Target: ribose-5-phosphate isomerase A (Terrabacteria group), possibly a single domain of it.

Target sequence: MELKRVAGEKAAEYIKDGMILGLGTGSTSYHMIKKVGELVQNGMNLKAIATSRSTENLAKELHIPLVEIDEVDRIDLCIDGVDEIDKNFNAIKGGGGALFREKIVANLANEVIWIMDDSKLVDSIGAFPLPIEVLPYGYTQVIKKLETYSLNPKLRRKGDNIYITNNGNYIVDLHIGKPIDIIDVSEKVNGIIGALETGLFINMCKYIIVGTNNGAEVIENKIN

Starting nanobody, numbered sequentially along the chain: QVQLVETGGGLVQAGGSLRLSCVASGGTSRIRRMGWFRQAPGKERDFVAGIVLGWGLIYYQDSVKGRFTISRDNAKNTVYLQMNSLKPEDTAVYYCKANAPESDSSPSEYEVWGRGTLVTVSS

Here is the predicted structure of the unmutated complex.
Amino acid sequence: MELKRVAGEKAAEYIKDGMILGLGTGSTSYHMIKKVGELVQNGMNLKAIATSRSTENLAKELHIPLVEIDEVDRIDLCIDGVDEIDKNFNAIKGGGGALFREKIVANLANEVIWIMDDSKLVDSIGAFPLPIEVLPYGYTQVIKKLETYSLNPKLRRKGDNIYITNNGNYIVDLHIGKPIDIIDVSEKVNGIIGALETGLFINMCKYIIVGTNNGAEVIENKIN
Amino acid sequence: QVQLVETGGGLVQAGGSLRLSCVASGGTSRIRRMGWFRQAPGKERDFVAGIVLGWGLIYYQDSVKGRFTISRDNAKNTVYLQMNSLKPEDTAVYYCKANAPESDSSPSEYEVWGRGTLVTVSS
């Protein structure tokens, strides 16, 4: 908790007056969003786009000015969390169910910062299940196809009910459990009608900010 | 399960050096992070130094920067703490900690601690 707070608050230092922000989802993003609320209360001029209903609700509580993604010409900075990240800055996201909106926002942003505690830094991504957002119509057929690829698909549930994303879709988690062959998995999943988007966020960030026991460490992405 | 054994503690004069070793065994290829903590008499256990093994990210408590160096021998799953310019306030029991996933397919982690090694710095 302390490590997530340290990362989130450090990321808020990159916010400048007049920006349109993409606000991430999840427990690390929570701390960043709390700090954005303080900046607004202290007079900073900014607008924000939420990546989820939960982020939208928190931003409203903190009086952060929200706009819709279809109403803007740009996103200056996206700040969001990850579930795993490797040394090539390839990340898994979507453990919180918001991967599709998170990817849309991150893809449109001029700069992306991933925030995390140091438990998210791995040698190879793949131990964390890879979420796939799936259209409910025909979802059992998508699962069957993923099984033929030996990707160990499991339908995400919330209690006894099927988990439903903010877009009205389902999530199938791929319990690969070993280093992901990013090209191979992407080609297989992209070839499945009804599989809408994956939790693979490939080399999208400019910086990562890692909460450690000795404060925040900022690491610039110099790959490519 | 991962097990940790610290060695290298002892009595040393102020200004001296010690090298602590922490040898990990039992499923060690899965260890993601290792670090050193210390507990002085009557105080809580405090962070000293840490390393994220795959990334090689290293970080130190401010009071030991420039004096202590953490390093790793990947082949032996051993983490070292080289302690130079030791001061009486460095006197503590030094503990090794490791974080590892619960299984190859689990994002959940567990932590494990060594039994500790006493370092006494006399003035």
């Amino acid at each position: 908790m302390e490590l997530k707070r340290v990362a989130g608050e450090k990321a808020a230092e990159y916010i400048k007056d007049g920006m349109i922000l993409g606000l991430g989802t999840g427990s690390t993003s929570y701390h960043m969003i709390k700090k954005v609320g303080e900046l607004v209360q202290n007079g900073m001029n900014l607008k924000a786009i939420a990546t989820s209903r939960s982020t939208e609700n928190l931003a409203k509580e903190l009086h952060i000015p929200l706009v819709e993604i279809d109403e803007v010409d740009r996103i200056d900075l996206c700040i969001d969390g990850v579930d795993e990240i490797d040394k090539n800055f390839n990340a898994i996201k979507g453990g919180g169910g918001a991967l599709f909106r998170e990817k849309i926002v991150a893809n449109l942003a001029n700069e992306v910062i991933w925030i995390m505690d140091d438990s998210k830094l791995v040698d190879s991504i793949g131990a964390f299940p890879l979420p796939i957002e799936v259209l409910p119509y025909g979802y059992t057929q998508v699962i069957k196809k993923l099984e033929t690829y030996s990707l160990n698909p499991k339908l995400r549930r919330k209690g006894d009910n099927i988990y439903i994303t903010n877009n009205g879709n389902y999530i199938v988690d791929l319990h690969i459990g070993k280093p992901i062959d990013i090209i191979d998995v992407s080609e297989k999943v992209n070839g499945i009608i009804g599989a809408l988007e994956t939790g693979l966020f490939i080399n999208m960030c400019k910086y990562i900010i890692v909460g450690t026991n000795n404060g925040a460490e900022v690491i610039e992405n110099k790959i490519n | 399960q991962v097990q940790l054994v610290e060695t290298g503690g002892g009595l040393v004069q102020a200004g001296g050096s010690l090298r602590l070793s922490c040898v990990a065994s039992g499923g060690t290829s899965r260890i993601r992070r290792m670090g050193w903590f210390r507990q002085a008499p009557g105080k809580e256990r405090d962070f000293v130094a840490g390393i994220v093994l795959g990334w090689g990210l290293i970080y130190y408590q401010d009071s030991v920067k420039g004096r202590f160096t953490i390093s790793r021998d990947n082949a032996k799953n051993t983490v070292y703490l080289q302690m130079n310019s030791l001061k009486p306030e460095d006197t503590a029991v030094y503990y090794c900690k490791a974080n590892a996933p619960e299984s190859d397919s689990s994002p959940s982690e567990y932590e494990v601690w060594g039994r500790g090694t006493l370092v006494t710095v006399s003035s």

All structures and binding outcomes here were computed, and none was measured in an experiment.

## Round 1: M34V and Y59I

Bearing M34V and Y59I, the binder was predicted to bind more strongly, and this became the working design. In CDR2, Tyr59 had hydrogen-bonded to the target's Asp118 and rested against Thr212 and Asn213. The smaller Ile59 kept Thr212 and met Asn214 and Glu217, while the binder's Asp62 gained a hydrogen bond to Asn214. Position 34 in CDR1 made no lasting contact in either form, though Val34 may have helped indirectly.

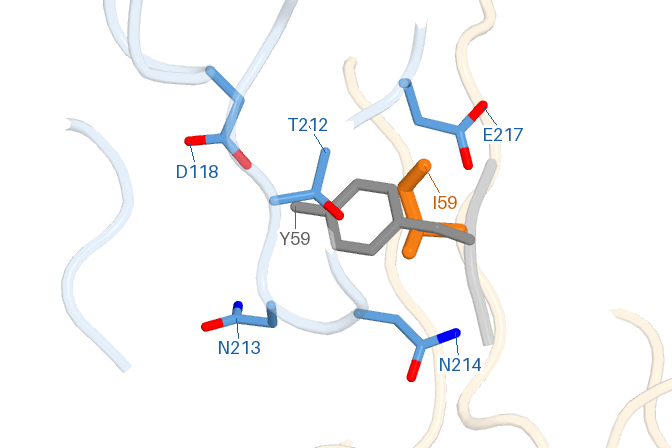
Y59I near target Asp118, Thr212, Asn214 and Glu217, with the old side chain gray, the new one orange and target residues blue. Here and below, any dashes link polar atoms that lie close in one sampled model; only those that persist from model to model count as bonds in the text.

## Round 2: I59S and D104Y

The modelled interface after I59S and D104Y was far less stable, and both were dropped. Ser59 only grazed target Thr212 and Asn214, probably being too small to replace isoleucine. In CDR3, Tyr104 lay against target Gly177 and Lys178, where Asp104 had made little contact, but any benefit was outweighed.

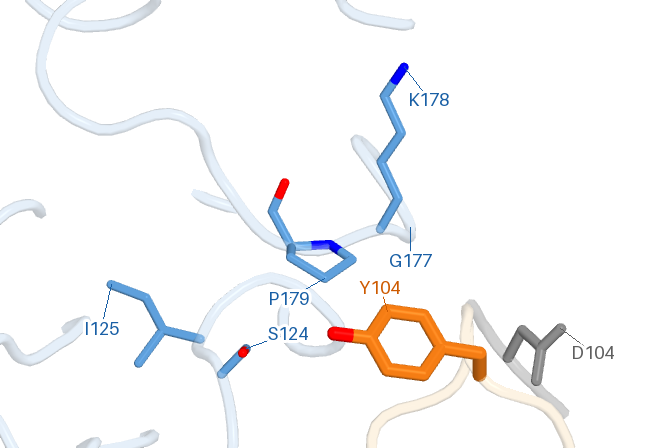
D104Y beside target Gly177, Lys178 and Pro179.

## Round 3: S106P

Once S106P was made, the binder was expected to grip more loosely than the working design, so Ser106 stayed. This CDR3 serine had brushed target Ala127, whereas proline made no persistent contact. The pose shifted: binder Val52 and Trp55 gained contact with target Asp118 and Val122, respectively, but Ile59 lost Glu217. Proline's rigid backbone may have reshaped the loop.

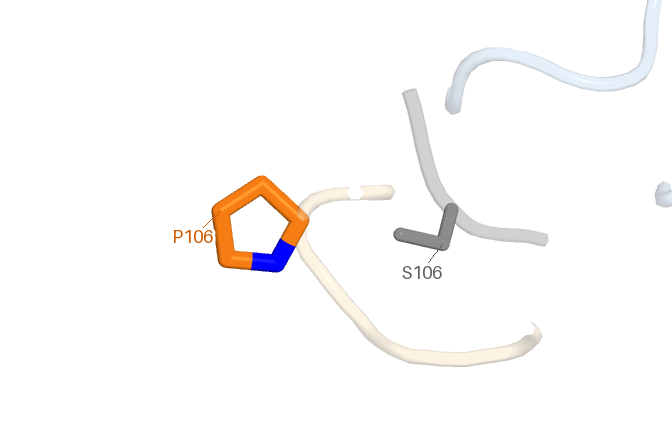
S106P, with the old binder laid onto the new pose and no target residue close enough to draw.

## Round 4: E102L and S105N

Modelling suggested that the binder gained affinity upon the CDR3 mutations E102L and S105N, and both were carried forward. Ser105 had skimmed target Ala127 and Gly177, while the longer Asn105 settled against Gly177. Binder Trp55 also gained contact with target Val122. Position 102 stayed off the target, but the two mutations' contributions could not be separated.

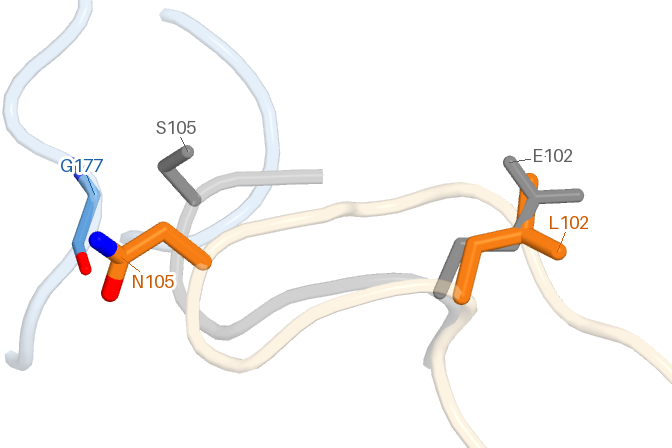
S105N and E102L, with target Gly177.

## Round 5: G54S

G54S left the predicted hold on the target tighter and joined the working design. In CDR2, the backbone of Gly54 had hydrogen-bonded to target Asp123. Ser54 instead bonded to the backbone of Leu121 and nestled against Val122 and Asp123, while binder Val52 reached target Asp118. A short hydroxyl side chain seemed well matched to this loop, supplying a polar partner with little bulk.

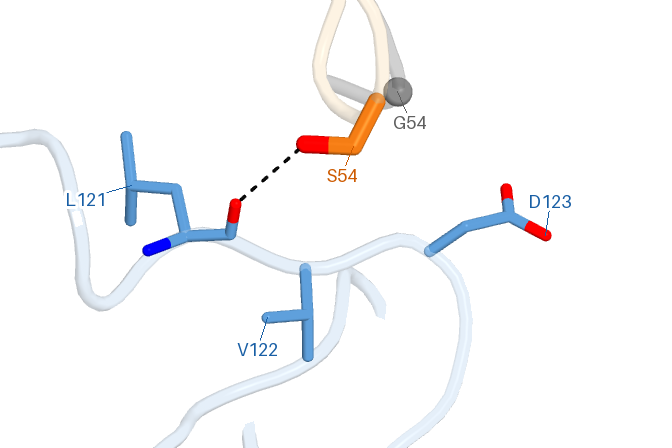
G54S against target Leu121, Val122 and Asp123.

## Round 6: S54R

Computed binding after S54R was far worse than that of the working design, which kept serine. Arg54 touched target Asp123 but formed no salt bridge, and serine's contacts with Leu121 and Val122 disappeared. Binder Val52 lost target Asp118, and Trp55 lost a hydrogen bond to the backbone of target Ile85. Arginine was probably too large to let CDR2 sit closely.

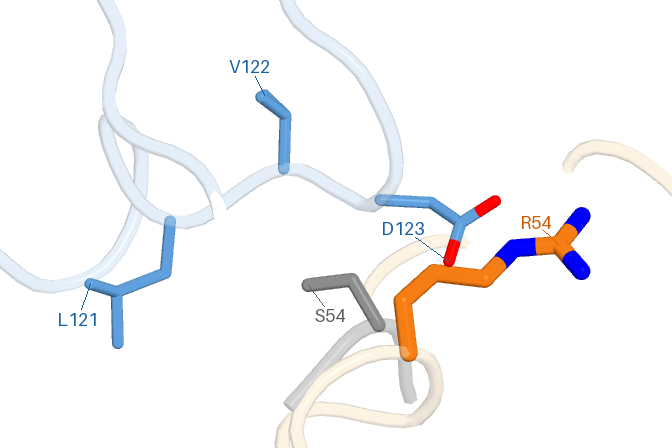
S54R against target Leu121, Val122 and Asp123.

## Round 7: R33Q and I59S

With R33Q and I59S, the binder was predicted to bind much less strongly, and neither was kept. Arg33 in CDR1 had lain against the target's helical residues Asp118 and Ser119, forming a salt bridge with the aspartate. Neutral Gln33 offered only a hydrogen bond to Asp118. Ser59 retained just a faint contact with target Thr212, so either mutation could have been costly.

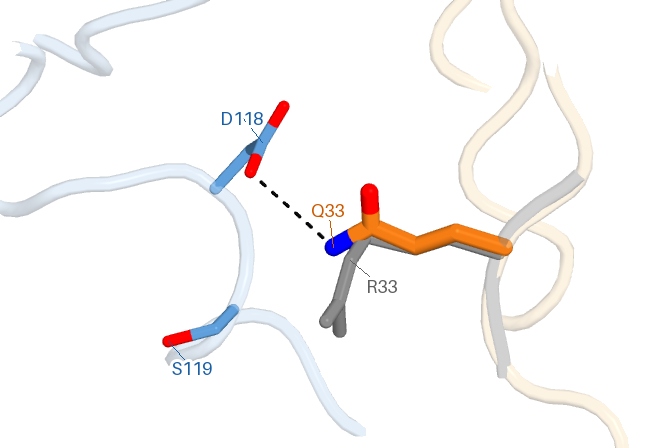
R33Q beside target Asp118 and Ser119.

## Round 8: W55D and I59N

The interface after W55D and I59N was predicted to be far less stable, and the pair was discarded. Trp55 in CDR2 had sat among target Ile85, Asp86, Lys87, Phe89, Leu121, Ile208 and Ile219, hydrogen-bonding to the backbones of Ile85 and Val122. The variant could not be placed reliably, so its contacts were unknown. A small, charged aspartate would poorly fill that largely hydrophobic pocket, and Asn59 may have added to the loss.

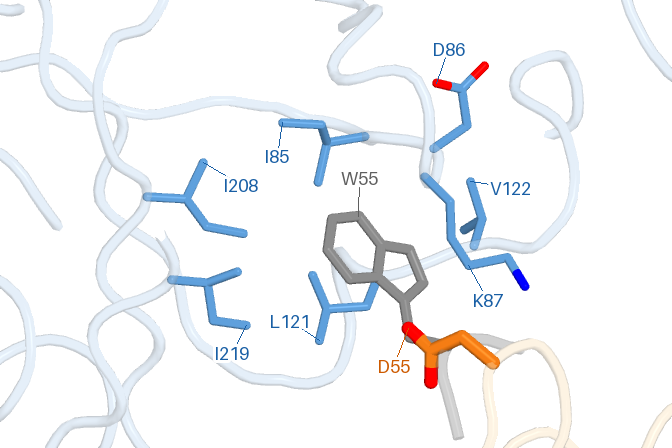
W55D laid onto the earlier design's pose, near target Ile85, Leu121, Ile208 and Ile219.

## Round 9: R33S and P107D

With R33S and P107D in place, the modelled grip was much looser, so the working design stood. Ser33 lost arginine's hold on target Asp118 and Ser119. In CDR3, Pro107 had leaned on target Ala127 and Phe128, but Asp107 kept only Phe128, and binder Asn105 parted from target Gly177. Losing the salt bridge and loosening CDR3 were both plausible causes.

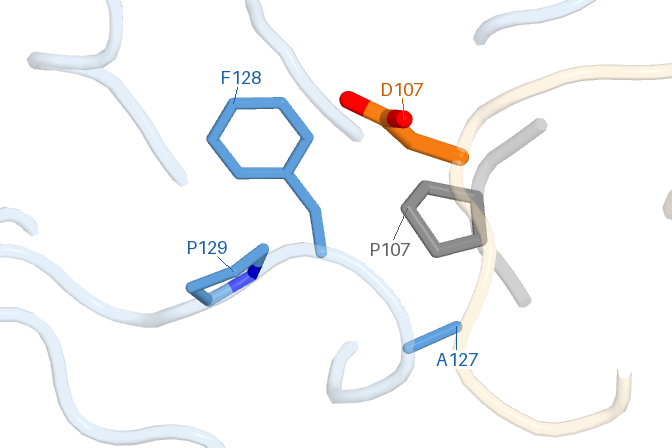
P107D beside target Ala127, Phe128 and Pro129.

## Round 10: N105M

Modelling suggested that the binder roughly retained its affinity upon N105M, and the working design kept asparagine. Asn105 had rested on target Gly177 and hydrogen-bonded to its backbone. Met105 gave up that bond but lay along both Gly177 and Lys178, apparently a fair exchange of polar for nonpolar contact.

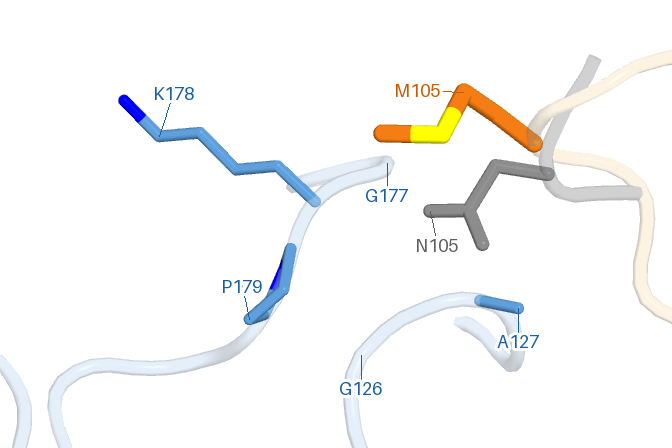
N105M near target Gly177 and Lys178.

## Round 11: W55K and P107I

W55K and P107I left the predicted hold far looser and were set aside. No dependable pose emerged. Lysine would put a charge, on a slender chain, into the pocket that tryptophan's broad ring had filled. Ile107 also removed the proline facing target Ala127 and Phe128, so the loss could not be assigned to one site.

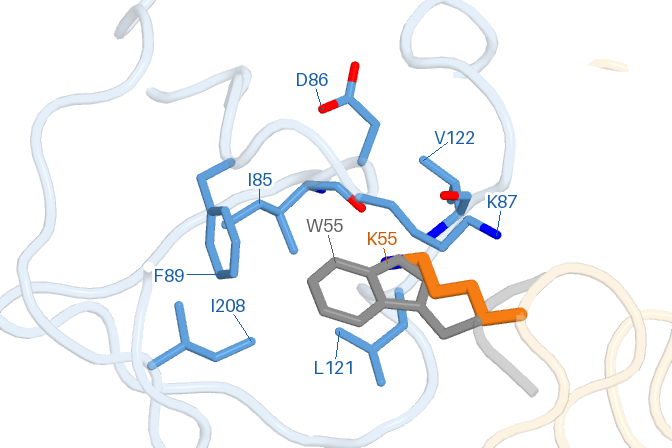
W55K laid onto the earlier design's pose, near target Ile85, Phe89, Leu121 and Ile208.

## Round 12: R32Y and L57I

Predicted binding after R32Y and L57I fell far below that of the working design, and neither was adopted. In CDR1, Arg32 had only brushed target Ala127. Tyr32 met target Ser119, which binder Arg33 lost. Position 57 in CDR2 stayed marginal, grazing target Leu121 and Ile219 instead of Leu121 and Glu217. Although binder Ser54 gained a backbone hydrogen bond to target Lys87, Trp55 and Asn105 lost their bonds to target Ile85 and Gly177, suggesting a disturbance of neighbouring contacts.

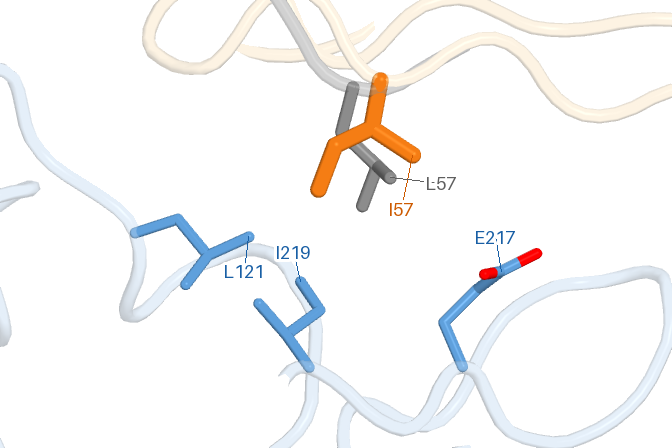
L57I near target Leu121, Glu217 and Ile219.

## Round 13: R33G and S54G

Carrying R33G and S54G, the binder was expected to bind far more weakly, and both were rejected. Gly33 had no side chain to pair with target Asp118, and Gly54 only skimmed target Leu121, Val122 and Asp123, undoing round 5's mutation. The effects reached CDR3, where Asn105 lost target Gly177 and Pro107 lost Ala127.

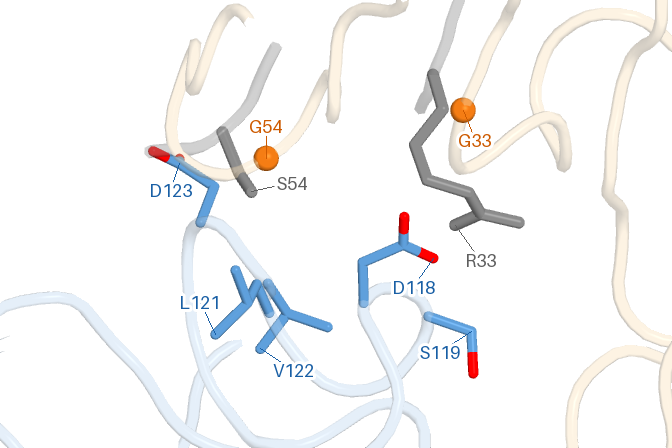
S54G and R33G, with target Asp118, Ser119, Leu121, Val122 and Asp123.

## Round 14: R33Q and W55L

The computed interface after R33Q and W55L was much less stable, leaving the working design unchanged. The binder's placement was too uncertain to read contacts. Leucine is hydrophobic but lacks tryptophan's broad ring and hydrogen-bond donor. Gln33 also removed the charge facing target Asp118, so leucine was not tested on its own.

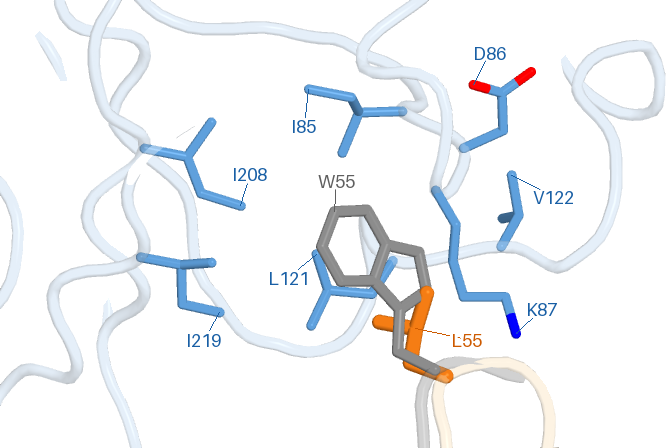
W55L laid onto the earlier design's pose, near target Ile85, Leu121, Ile208 and Ile219.

## Round 15: L57A and N105D

Once L57A and N105D were made, the predicted grip was far looser, and neither was retained. No trustworthy pose was found. Aspartate cannot normally donate a hydrogen bond as Asn105 presumably did to target Gly177, but methionine had managed without one. The new charge, or lost support from Leu57 within CDR2, may have mattered, though the contacts did not settle this.

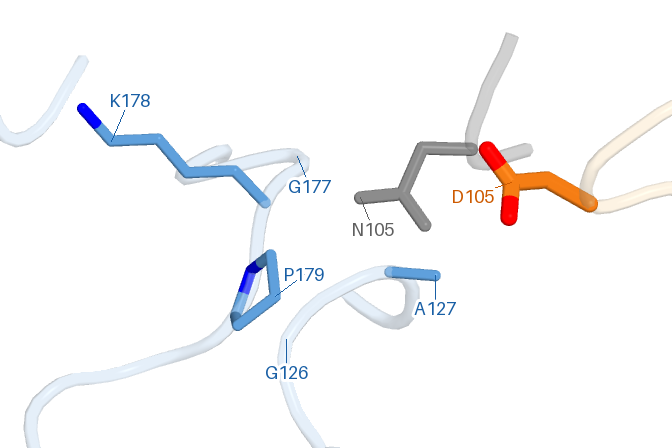
N105D near target Ala127, Gly177 and Lys178.

## Round 16: N105Q and E109T

Modelling suggested a large loss of affinity upon N105Q and E109T, and the working design was kept. Gln105 lost asparagine's hydrogen bond and only brushed target Ala127 and Gly177, without methionine's compensating contact with Lys178. Position 109, also in CDR3, had no lasting target contact before or after, so its part remained unexplained.

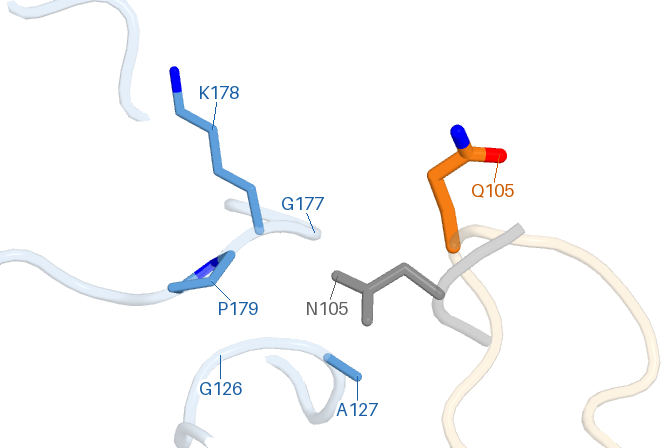
N105Q near target Ala127, Gly177 and Lys178.

## The final design and what the predictions favor

The best design came from round 5 and carried M34V, G54S, Y59I, E102L and S105N. It was predicted to bind far better than the starting nanobody, with a confidently modelled interface.

Final sequence: QVQLVETGGGLVQAGGSLRLSCVASGGTSRIRRVGWFRQAPGKERDFVAGIVLSWGLIIYQDSVKGRFTISRDNAKNTVYLQMNSLKPEDTAVYYCKANAPLSDNSPSEYEVWGRGTLVTVSS

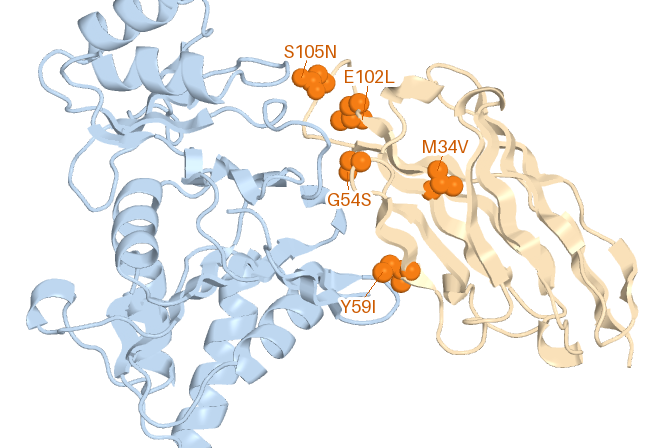
The final complex, with the target pale blue, the binder pale orange and side chains that differ from the start as orange spheres.

The predictions favored three main binder contacts: a large aromatic Trp55 in the pocket around target Ile85, Phe89, Leu121, Ile208 and Ile219, a positive Arg33 against target Asp118, and a small, polar Ser54 bonded to the target's Leu121 backbone. Only position 54 among these was tested alone, and serine outdid both glycine and arginine. Every replacement of Trp55 or Arg33 fared far worse in the models, always alongside a second mutation.

Around that core, the predictions favored a branched, nonpolar Ile59 against target Thr212, Asn214 and Glu217, with framework Tyr60 and Asp62 hydrogen-bonding to Asn214. In CDR3, they favored asparagine or methionine at 105 against target Gly177, and Pro107 against Ala127 and Phe128. They argued against bulk at 54 and proline at 106 and, on the evidence of paired mutations, against charge at 55, small polar residues at 59 and loss of the positive charge at 33.